Student: The target is an AMP-binding protein from Pectobacterium: VDFNATDTDLPHALIHTLFEQQVALTPDATAIVFEEQHITYDELNRRANRLAHHLLSLNVKPDDRVALCLERSPDMVVGLLGILKAGAAYVPLDPAYPAERLAYMLDDAAPVVLLTHSSRRDAFHHALPT

The starting binder is a nanobody, numbered sequentially rather than by an antibody scheme: QVQLVETGGGLVQAGGSLRLSCAASGNIFSADAMGWYRQAPGKQRELVAAITTDGDTKYADSVQGRFTISRDNAKNAVYLQMNSLTPEDTAVYFCNALVGIPELDDFKIVYWGQGTQVTVSS

Here is the predicted structure of the unmutated complex.
């Protein structure tokens, strides 16, 4: 499959591959600063790899869509990288949207997996078509 | 892996009652929250009731006072007692659960069941 592979003229590596190359070069460098949190490339990579492994254990296939409905946080980046490392397509959803809008977007995207945070309020507002 | 199976649906006369059950299968786990959603023909899936591990509940306005959600944390099961049913309650009812991913702090996967049909005749 060749769509979107070269639309940016980047060095032909997937985004997660470029990230992994940076991890090898500077594992202890700060990759993310969010509020008071500093996350190194190595820590970010380990968490993303763990997520990717879990997605694969759920039988996520190449080009399956995985939705990510998280507030802005380091976990949003972990989610993105984990989905890409699993070979899946990333579908971002803003948890601030009304439940009806989120339901419509999920029905339209038909993702095989939805990743979200543990917030009890978010649990009450999510809907996922089967 | 987690699989959710709904039971208890069926045909019932208006004013009647039904009790839906949903149980998780597979390995033993503890879900942060479980809930019931419904989808009537031509409509979007909507929340009916939800319950947390701590027993906090939420109900849609349209079912408040008529429906009661409960759960058995040891069995990872959730139940919906539906009383005073009307034809407007006719829908496919889906169970869901938010289940954590080991060693990934706050990440949760949303699992859905396949649904059970509830039909309320007048």
């Amino acid at each position: 499959v060749d769509f979107n592979a070269t639309d940016t003229d980047l060095p032909h590596a997937l985004i997660h591959t470029l990230f992994e190359q940076q991890v090898a070069l500077t594992p202890d460098a700060t990759a993310i600063v969010f509020e008071e949190q500093h996350i190194t490339y190595d820590e970010l990579n380990r968490r993303a790899n763990r997520l990717a492994h879990h997605l694969l254990s759920l039988n996520v296939k190449p080009d399956d869509r995985v939705a990510l409905c998280l507030e802005r946080s380091p976990d949003m980046v972990v989610g993105l990288l984990g989905i890409l490392k699993a070979g899946a397509a990333y579908v971002p959803l803003d948890p601030a949207y009304p439940a009806e809008r989120l339901a419509y977007m999920l029905d339209d995207a038909a993702p095989v997996v939805l990743l979200t945070h543990s917030s009890r309020r978010d649990a009450f507002h999510h809907a996922l078509p089967t | 892996q987690v699989q959710l199976v709904e039971t208890g649906g069926g045909l019932v006369q208006a004013g009647g009652s039904l009790r839906l059950s949903c149980a998780a299968s597979g390995n033993i786990f503890s879900a942060d929250a479980m809930g019931w959603y419904r989808q009537a023909p031509g409509k979007q899936r909507e929340l009916v009731a939800a319950i947390t591990t701590d027993g906090d509940t939420k109900y849609a306005d349209s079912v408040q006072g008529r429906f009661t959600i409960s759960r058995d944390n040891a069995k990872n099961a959730v139940y919906l007692q539906m009383n005073s049913l009307t034809p407007e309650d006719t829908a496919v009812y889906f169970c869901n659960a938010l289940v954590g991913i080991p060693e990934l702090d706050d990440f949760k996967i949303v699992y859905w069941g396949q649904g059970t049909q509830v039909t309320v005749s007048s």

How does it sit?

Tutor: All structures and binding effects here are computed, not measured. The binder's CDR3 loop runs along a target strand, with Asp106, Lys108 and Val110 making backbone hydrogen bonds to target Ser118, Thr116 and Leu114. Binder Phe107 rests in a mostly hydrophobic pocket formed by target Leu51, Leu70, Asp75, Val78 and Gly79.

Student: Besides Phe107 in that pocket, binder Leu98 touches target Ala123, and Glu103 forms a salt bridge with target Arg50. Does Leu98Val + Glu103Tyr + Phe107Arg leave binding better or worse?

Tutor: Far worse in the prediction, with no reliable placement of the binder. Burying arginine among leucines is a plausible cause, though losing the salt bridge may contribute.

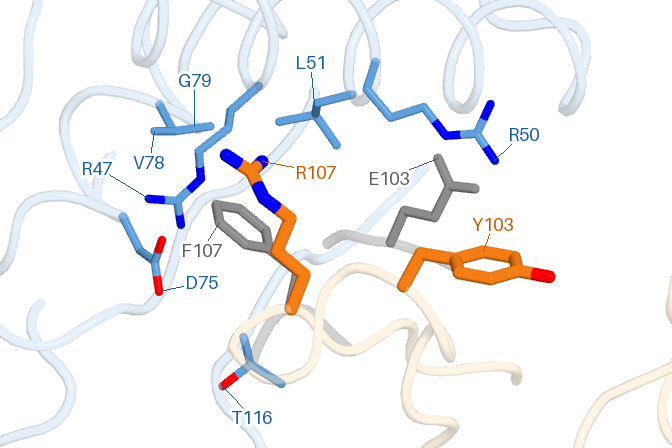
Phe107Arg and Glu103Tyr are overlaid on the earlier pose near target Arg50, Leu51 and Asp75, with old side chains gray, new ones orange and target residues blue. The close-ups each come from a single predicted structure, whose polar contacts are dashed; some don't hold up in repeat predictions, and the text doesn't count them.

Student: Binder Asp54 has no steady contact, Leu98 meets target Ala123, and Ile101 meets target His54. Judge Asp54Glu + Leu98Tyr + Ile101Thr: does binding drop?

Tutor: Yes, predicted binding drops sharply. No dependable pose emerges, so crowding by tyrosine or lost packing with threonine is only a guess.

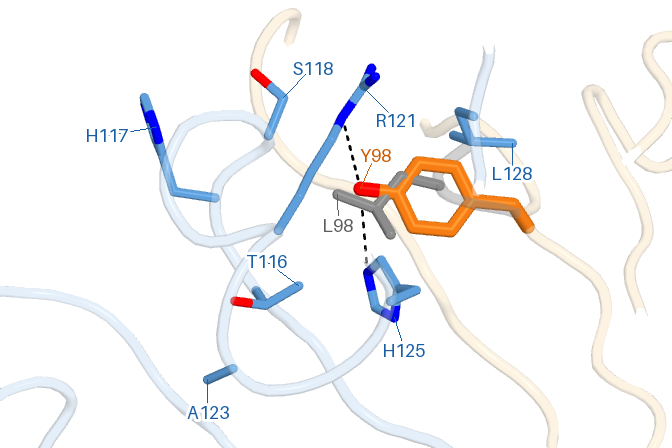
Leu98Tyr is shown near target Arg121, Ala123 and His125.

Student: Binder Glu103 pairs with target Arg50, Phe107 occupies the pocket, and Val110 lies against target Leu114. Would Glu103Asp + Phe107Trp + Val110Phe leave binding unaffected?

Tutor: No, modelled binding rises, making this the incumbent, the design that subsequent changes build on. The pose shifts. Trp107 adds target Leu68, Leu115 and His117 to the pocket contacts, and Phe110 adds target Phe124, Ala127 and Leu128, while Asp103 only grazes target Arg50. Broader hydrophobic packing probably outweighs the lost salt bridge.

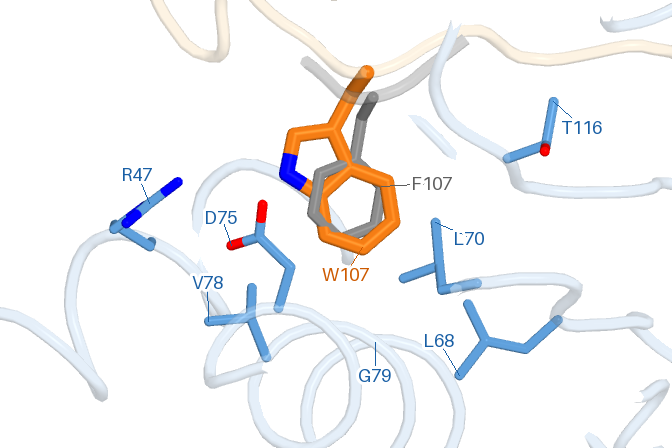
Phe107Trp is shown among target Leu68, Leu70, Asp75 and Val78.

Student: Between those two aromatics, binder Ile109 touches target Leu58 and Leu115. Tell me whether Trp107Lys + Ile109Asn + Phe110Glu binds better or worse than the incumbent.

Tutor: Far worse, by prediction, and without a trustworthy pose. Charged and polar groups are costly to remove from water, and this leucine-rich surface probably offers little compensation.

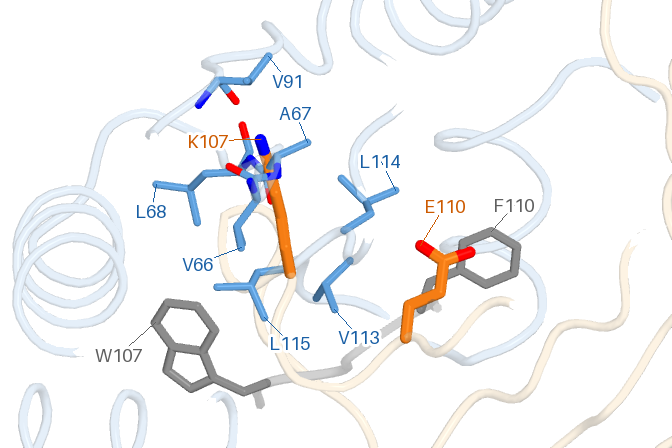
Trp107Lys and Phe110Glu are overlaid on the earlier pose near target Leu68, Leu114 and Leu115.

Student: Binder Lys108 bonds to the backbone of target Thr116 and touches Ser118, while Ile109 meets target Leu58 and Leu115. Does binding drop with Lys108Ile + Ile109Leu?

Tutor: No, computed binding climbs, and both changes carry forward. Ile108 keeps the backbone bond and nestles against target Thr116, His117, Ser118 and Arg121. Leu109 adds target Val113, and binder Trp112 gains a backbone bond to target Val112. The two strands seem to fit together more closely.

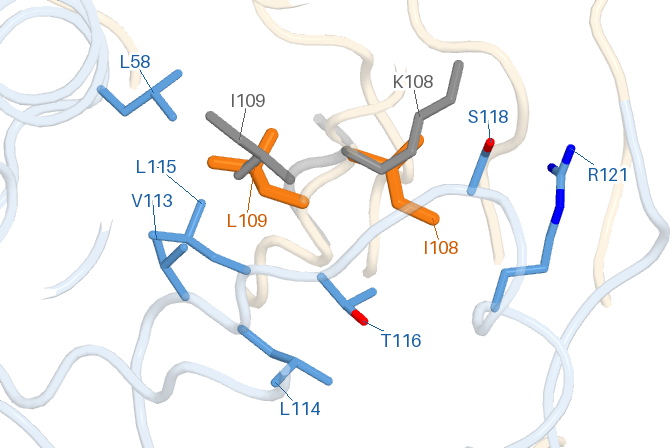
Lys108Ile and Ile109Leu are shown with target Leu58, Val113, Thr116 and Arg121.

Student: Binder Gly35 has no stable partner, Ile101 touches target His54, and Tyr111 contacts target Val113 and Leu58, hydrogen bonding to the latter's backbone. Would Gly35Leu + Ile101Phe + Tyr111Pro leave binding unaffected?

Tutor: No, binding is expected to fall steeply. Without a credible pose, contacts cannot tell us which change is responsible.

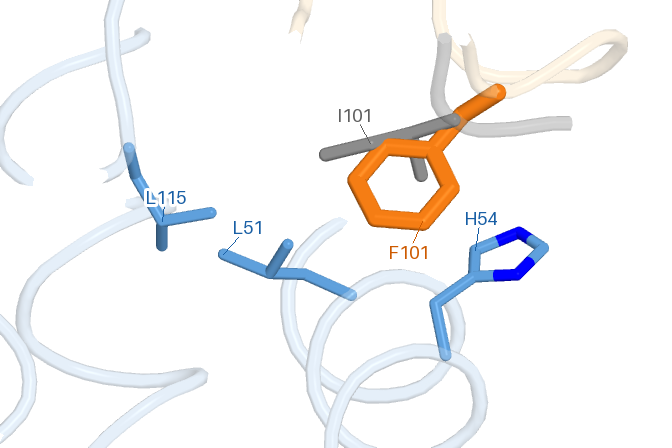
Ile101Phe is shown with target Leu51, His54 and Leu115.

Student: Binder Thr52 touches target Leu128, Gly100 grazes target His54, and Ile108 lies against target Thr116, His117, Ser118 and Arg121. Is Thr52Val + Gly100Tyr + Ile108Ser better or worse?

Tutor: Predicted binding is far worse. Val52 adds target Pro129, Tyr100 hydrogen bonds to target Arg121, and Ser108 keeps its backbone bond and adds a bond to target Ser118. The isoleucine's packing disappears, however, and the new polar bonds may not repay that loss.

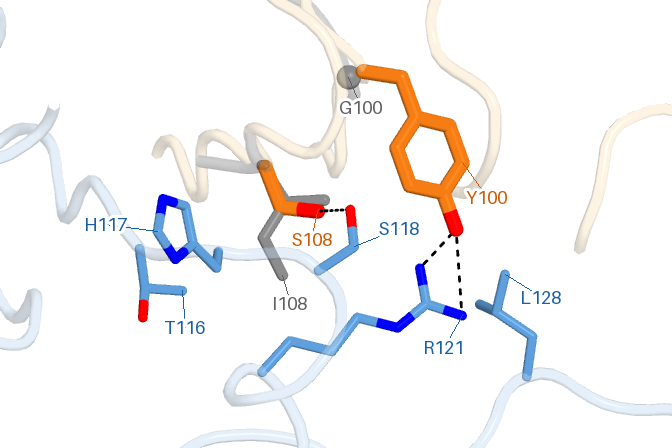
Ile108Ser and Gly100Tyr are shown near target Thr116, Ser118 and Arg121.

Student: Binder Pro102 rests on target His54, Asp103 on target Arg50, and Ile108 on that same patch. Judge Pro102Leu + Asp103Ile + Ile108Leu: does binding drop?

Tutor: Yes, heavily in the model. Leu102 has no lasting contact, Ile103 touches target Arg50 and His54, and Leu108 keeps its backbone bond to target Thr116 but stops packing there. These small differences hardly explain so large a fall, though removing proline may loosen the loop.

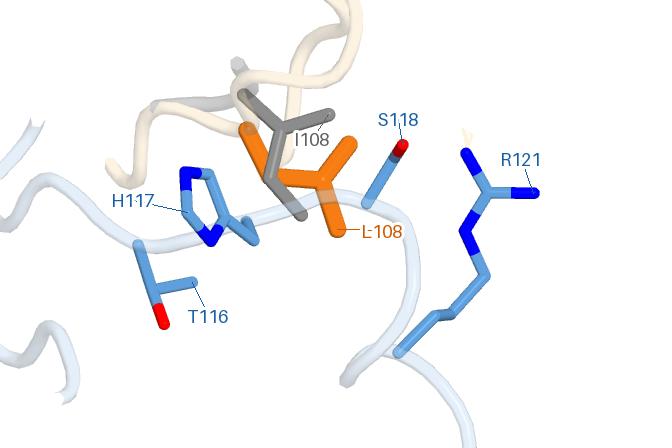
Ile108Leu is shown with target Thr116, His117, Ser118 and Arg121.

Student: Binder Asp106 bonds to target Ser118, Leu109 touches target Leu58, Val113 and Leu115, and Tyr111 bonds to target Leu58. Would Asp106Gly + Leu109Val + Tyr111Phe leave binding unaffected?

Tutor: No, predicted binding drops. Gly106 retains the backbone bond, but Val109 reaches only target Leu115, and Phe111 packs without the hydrogen bond. A shorter side chain at 109 and a more flexible loop could both matter.

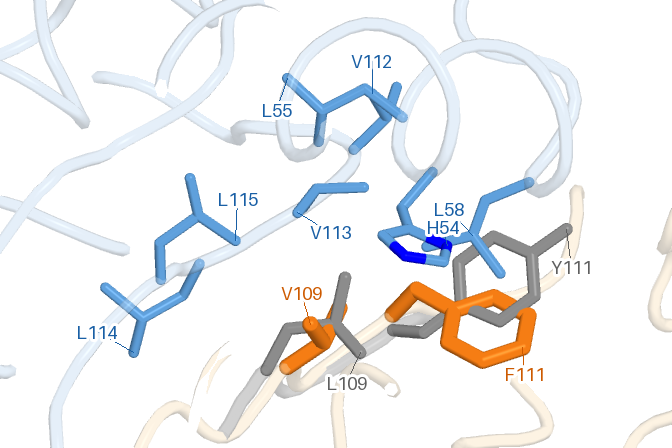
Leu109Val and Tyr111Phe are shown with target Leu58, Val113 and Leu115.

Student: Binder Phe110 now lies against target Leu114 and Arg121, and Tyr111 against target Leu58 and Val113. Is Phe110His + Tyr111Pro better or worse than the incumbent?

Tutor: Worse, as modelled. His110 keeps target Leu114 and hydrogen bonds to Thr116 but loses Arg121, while Pro111 only brushes the surface. A more polar ring may suit position 110 less well, though this round cannot separate the changes.

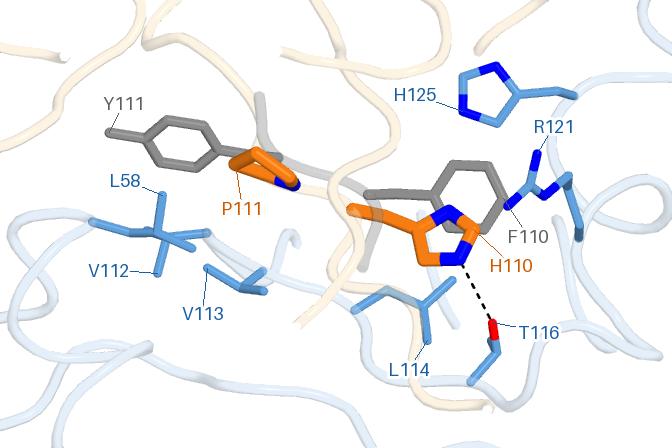
Phe110His and Tyr111Pro are shown near target Leu58, Leu114 and Thr116.

Student: Binder Ala50 grazes target Leu128, binder Lys58 leans on it, and Leu104 touches target Arg47 and Leu51. Does binding drop with Ala50Leu + Lys58Glu + Leu104Ile?

Tutor: Yes, it is predicted to drop. Leu50 scarcely reaches target His125, Glu58 has no steady partner, and Ile104 keeps only target Leu51. Packing seems to thin at both edges of the interface.

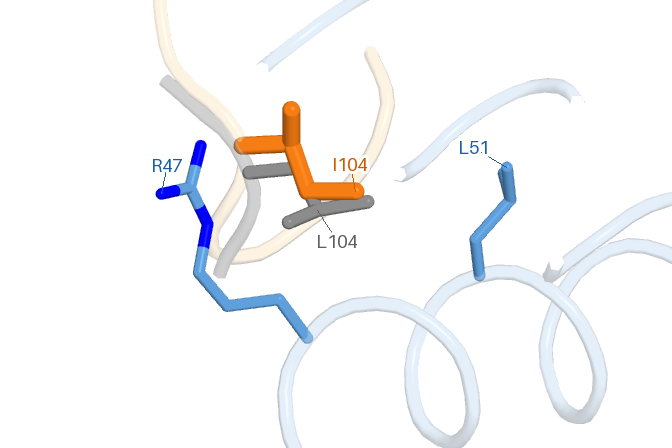
Leu104Ile is shown beside target Arg47 and Leu51.

Student: Binder Gly100 skims target His54, Leu104 meets target Arg47 and Leu51, and Phe110 meets target Leu114 and Arg121. Would Gly100Tyr + Leu104Arg + Phe110Leu leave binding unaffected?

Tutor: No, computed binding falls a long way. Tyr100 finds no stable contact, Leu110 touches target Leu114 and Leu128, and Arg104 sits near target Arg50. Exchanging hydrophobic packing for repulsion between positive charges is a likely contributor.

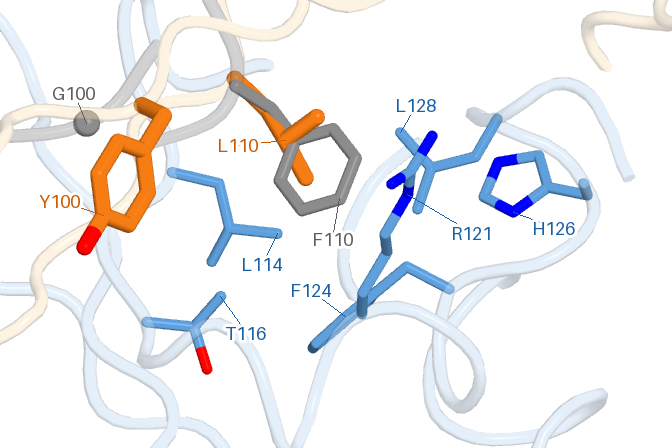
Phe110Leu and Gly100Tyr are shown near target Leu114, Arg121 and Leu128.

Student: Binder Ile101 touches target His54, Trp107 fills the pocket and hydrogen bonds to target Asp75, and Tyr111 bonds to target Leu58. Is Ile101Phe + Trp107Leu + Tyr111Pro better or worse?

Tutor: Better in the prediction, so it becomes the incumbent. Phe101 spans target His54 and Leu58, Leu107 touches target Leu70, Asp75 and Leu115, and Pro111 rests on target Leu58. The pose shifts, adding a salt bridge from binder Asp32 to target Arg121 and a hydrogen bond from binder Gln44 to target Asp108. Phe101 and Pro111 both appear in earlier losing rounds, so context matters: perhaps the smaller pocket residue lets the binder settle differently.

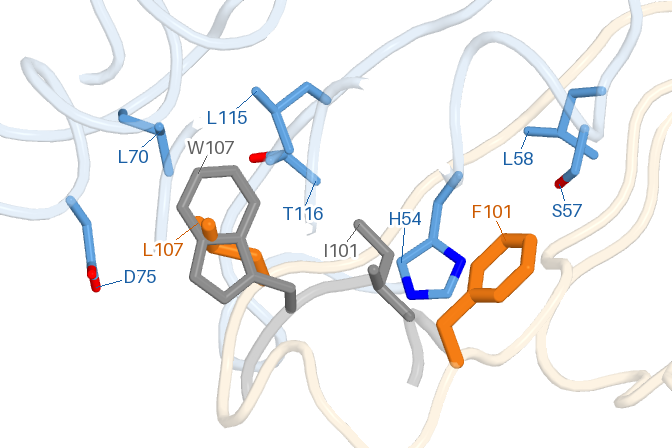
Trp107Leu and Ile101Phe are shown with target His54, Leu58, Leu70 and Leu115.

Student: Binder Phe29 and Gly35 lack steady contacts, and Leu98 just reaches target Arg121. Judge Phe29Pro + Gly35Leu + Leu98Gln: does binding drop?

Tutor: Yes, modelled binding drops. Leu35 touches target His125 and Gln98 bonds to the backbone of target Arg121, but binder Gln44 loses target Asp108. The changes may disturb how the nanobody supports its loops.

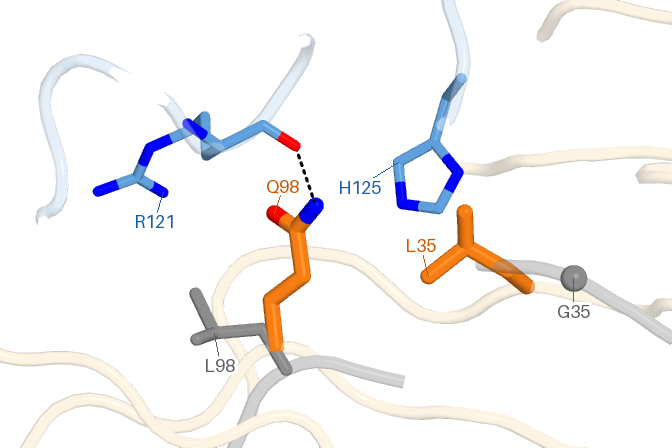
Leu98Gln and Gly35Leu are shown with target Arg121 and His125.

Student: With binder Gly35 and Leu98 placed as before, Phe110 lies against target Leu114, Thr116 and Arg121. Would Gly35Leu + Leu98Gln + Phe110His leave binding unaffected?

Tutor: No, it is expected to drop. Leu35 has no lasting contact, Gln98 grazes target His125, and His110 again gains a bond to target Thr116 while losing Arg121. Binder Gln44 also loses target Asp108. The new bond probably cannot cover those losses.

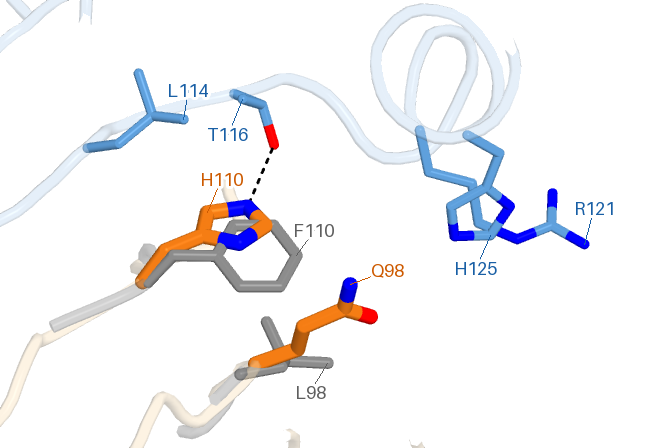
Phe110His and Leu98Gln are shown with target Leu114, Thr116, Arg121 and His125.

Student: Which design comes out best overall?

Tutor: The incumbent from round thirteen: QVQLVETGGGLVQAGGSLRLSCAASGNIFSADAMGWYRQAPGKQRELVAAITTDGDTKYADSVQGRFTISRDNAKNAVYLQMNSLTPEDTAVYFCNALVGFPDLDDLILFPWGQGTQVTVSS

It carries Ile101Phe + Glu103Asp + Phe107Leu + Lys108Ile + Ile109Leu + Val110Phe + Tyr111Pro. It is predicted to bind far better than the start, with a confidently modelled interface.

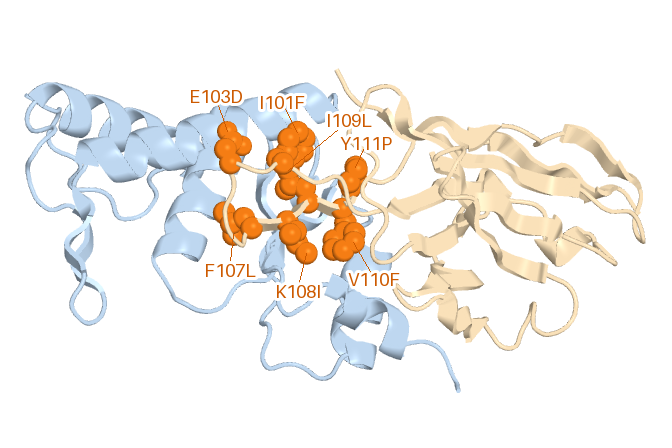
The final complex shows the target in pale blue and the binder in pale orange, with side chains that differ from the start as orange spheres.

Student: What does this target want from a binder?

Tutor: The predictions favor backbone pairing from binder positions 106, 108, 110 and 112 to target Ser118, Thr116, Leu114 and Val112, flanked by hydrophobic side chains. On one side, position 107 takes a nonpolar pocket residue, not necessarily the largest, while Phe101, Leu104 and Leu109 cover the target helix around Leu51, His54 and Leu58. On the other, Ile108 and Phe110 cover target Thr116 and Arg121. Polar partners fit around the rim, as binder Asp32, Gln44 and Asp103 illustrate.

The predictions disfavor combinations with positive charge at binder 104 or 107, polar side chains at 108 through 110, or the glycine replacements Gly35Leu and Gly100Tyr. Since changes always come in groups, each preference is an inference, but the favored designs keep this strand hydrophobic rather than trading its packing for an extra hydrogen bond.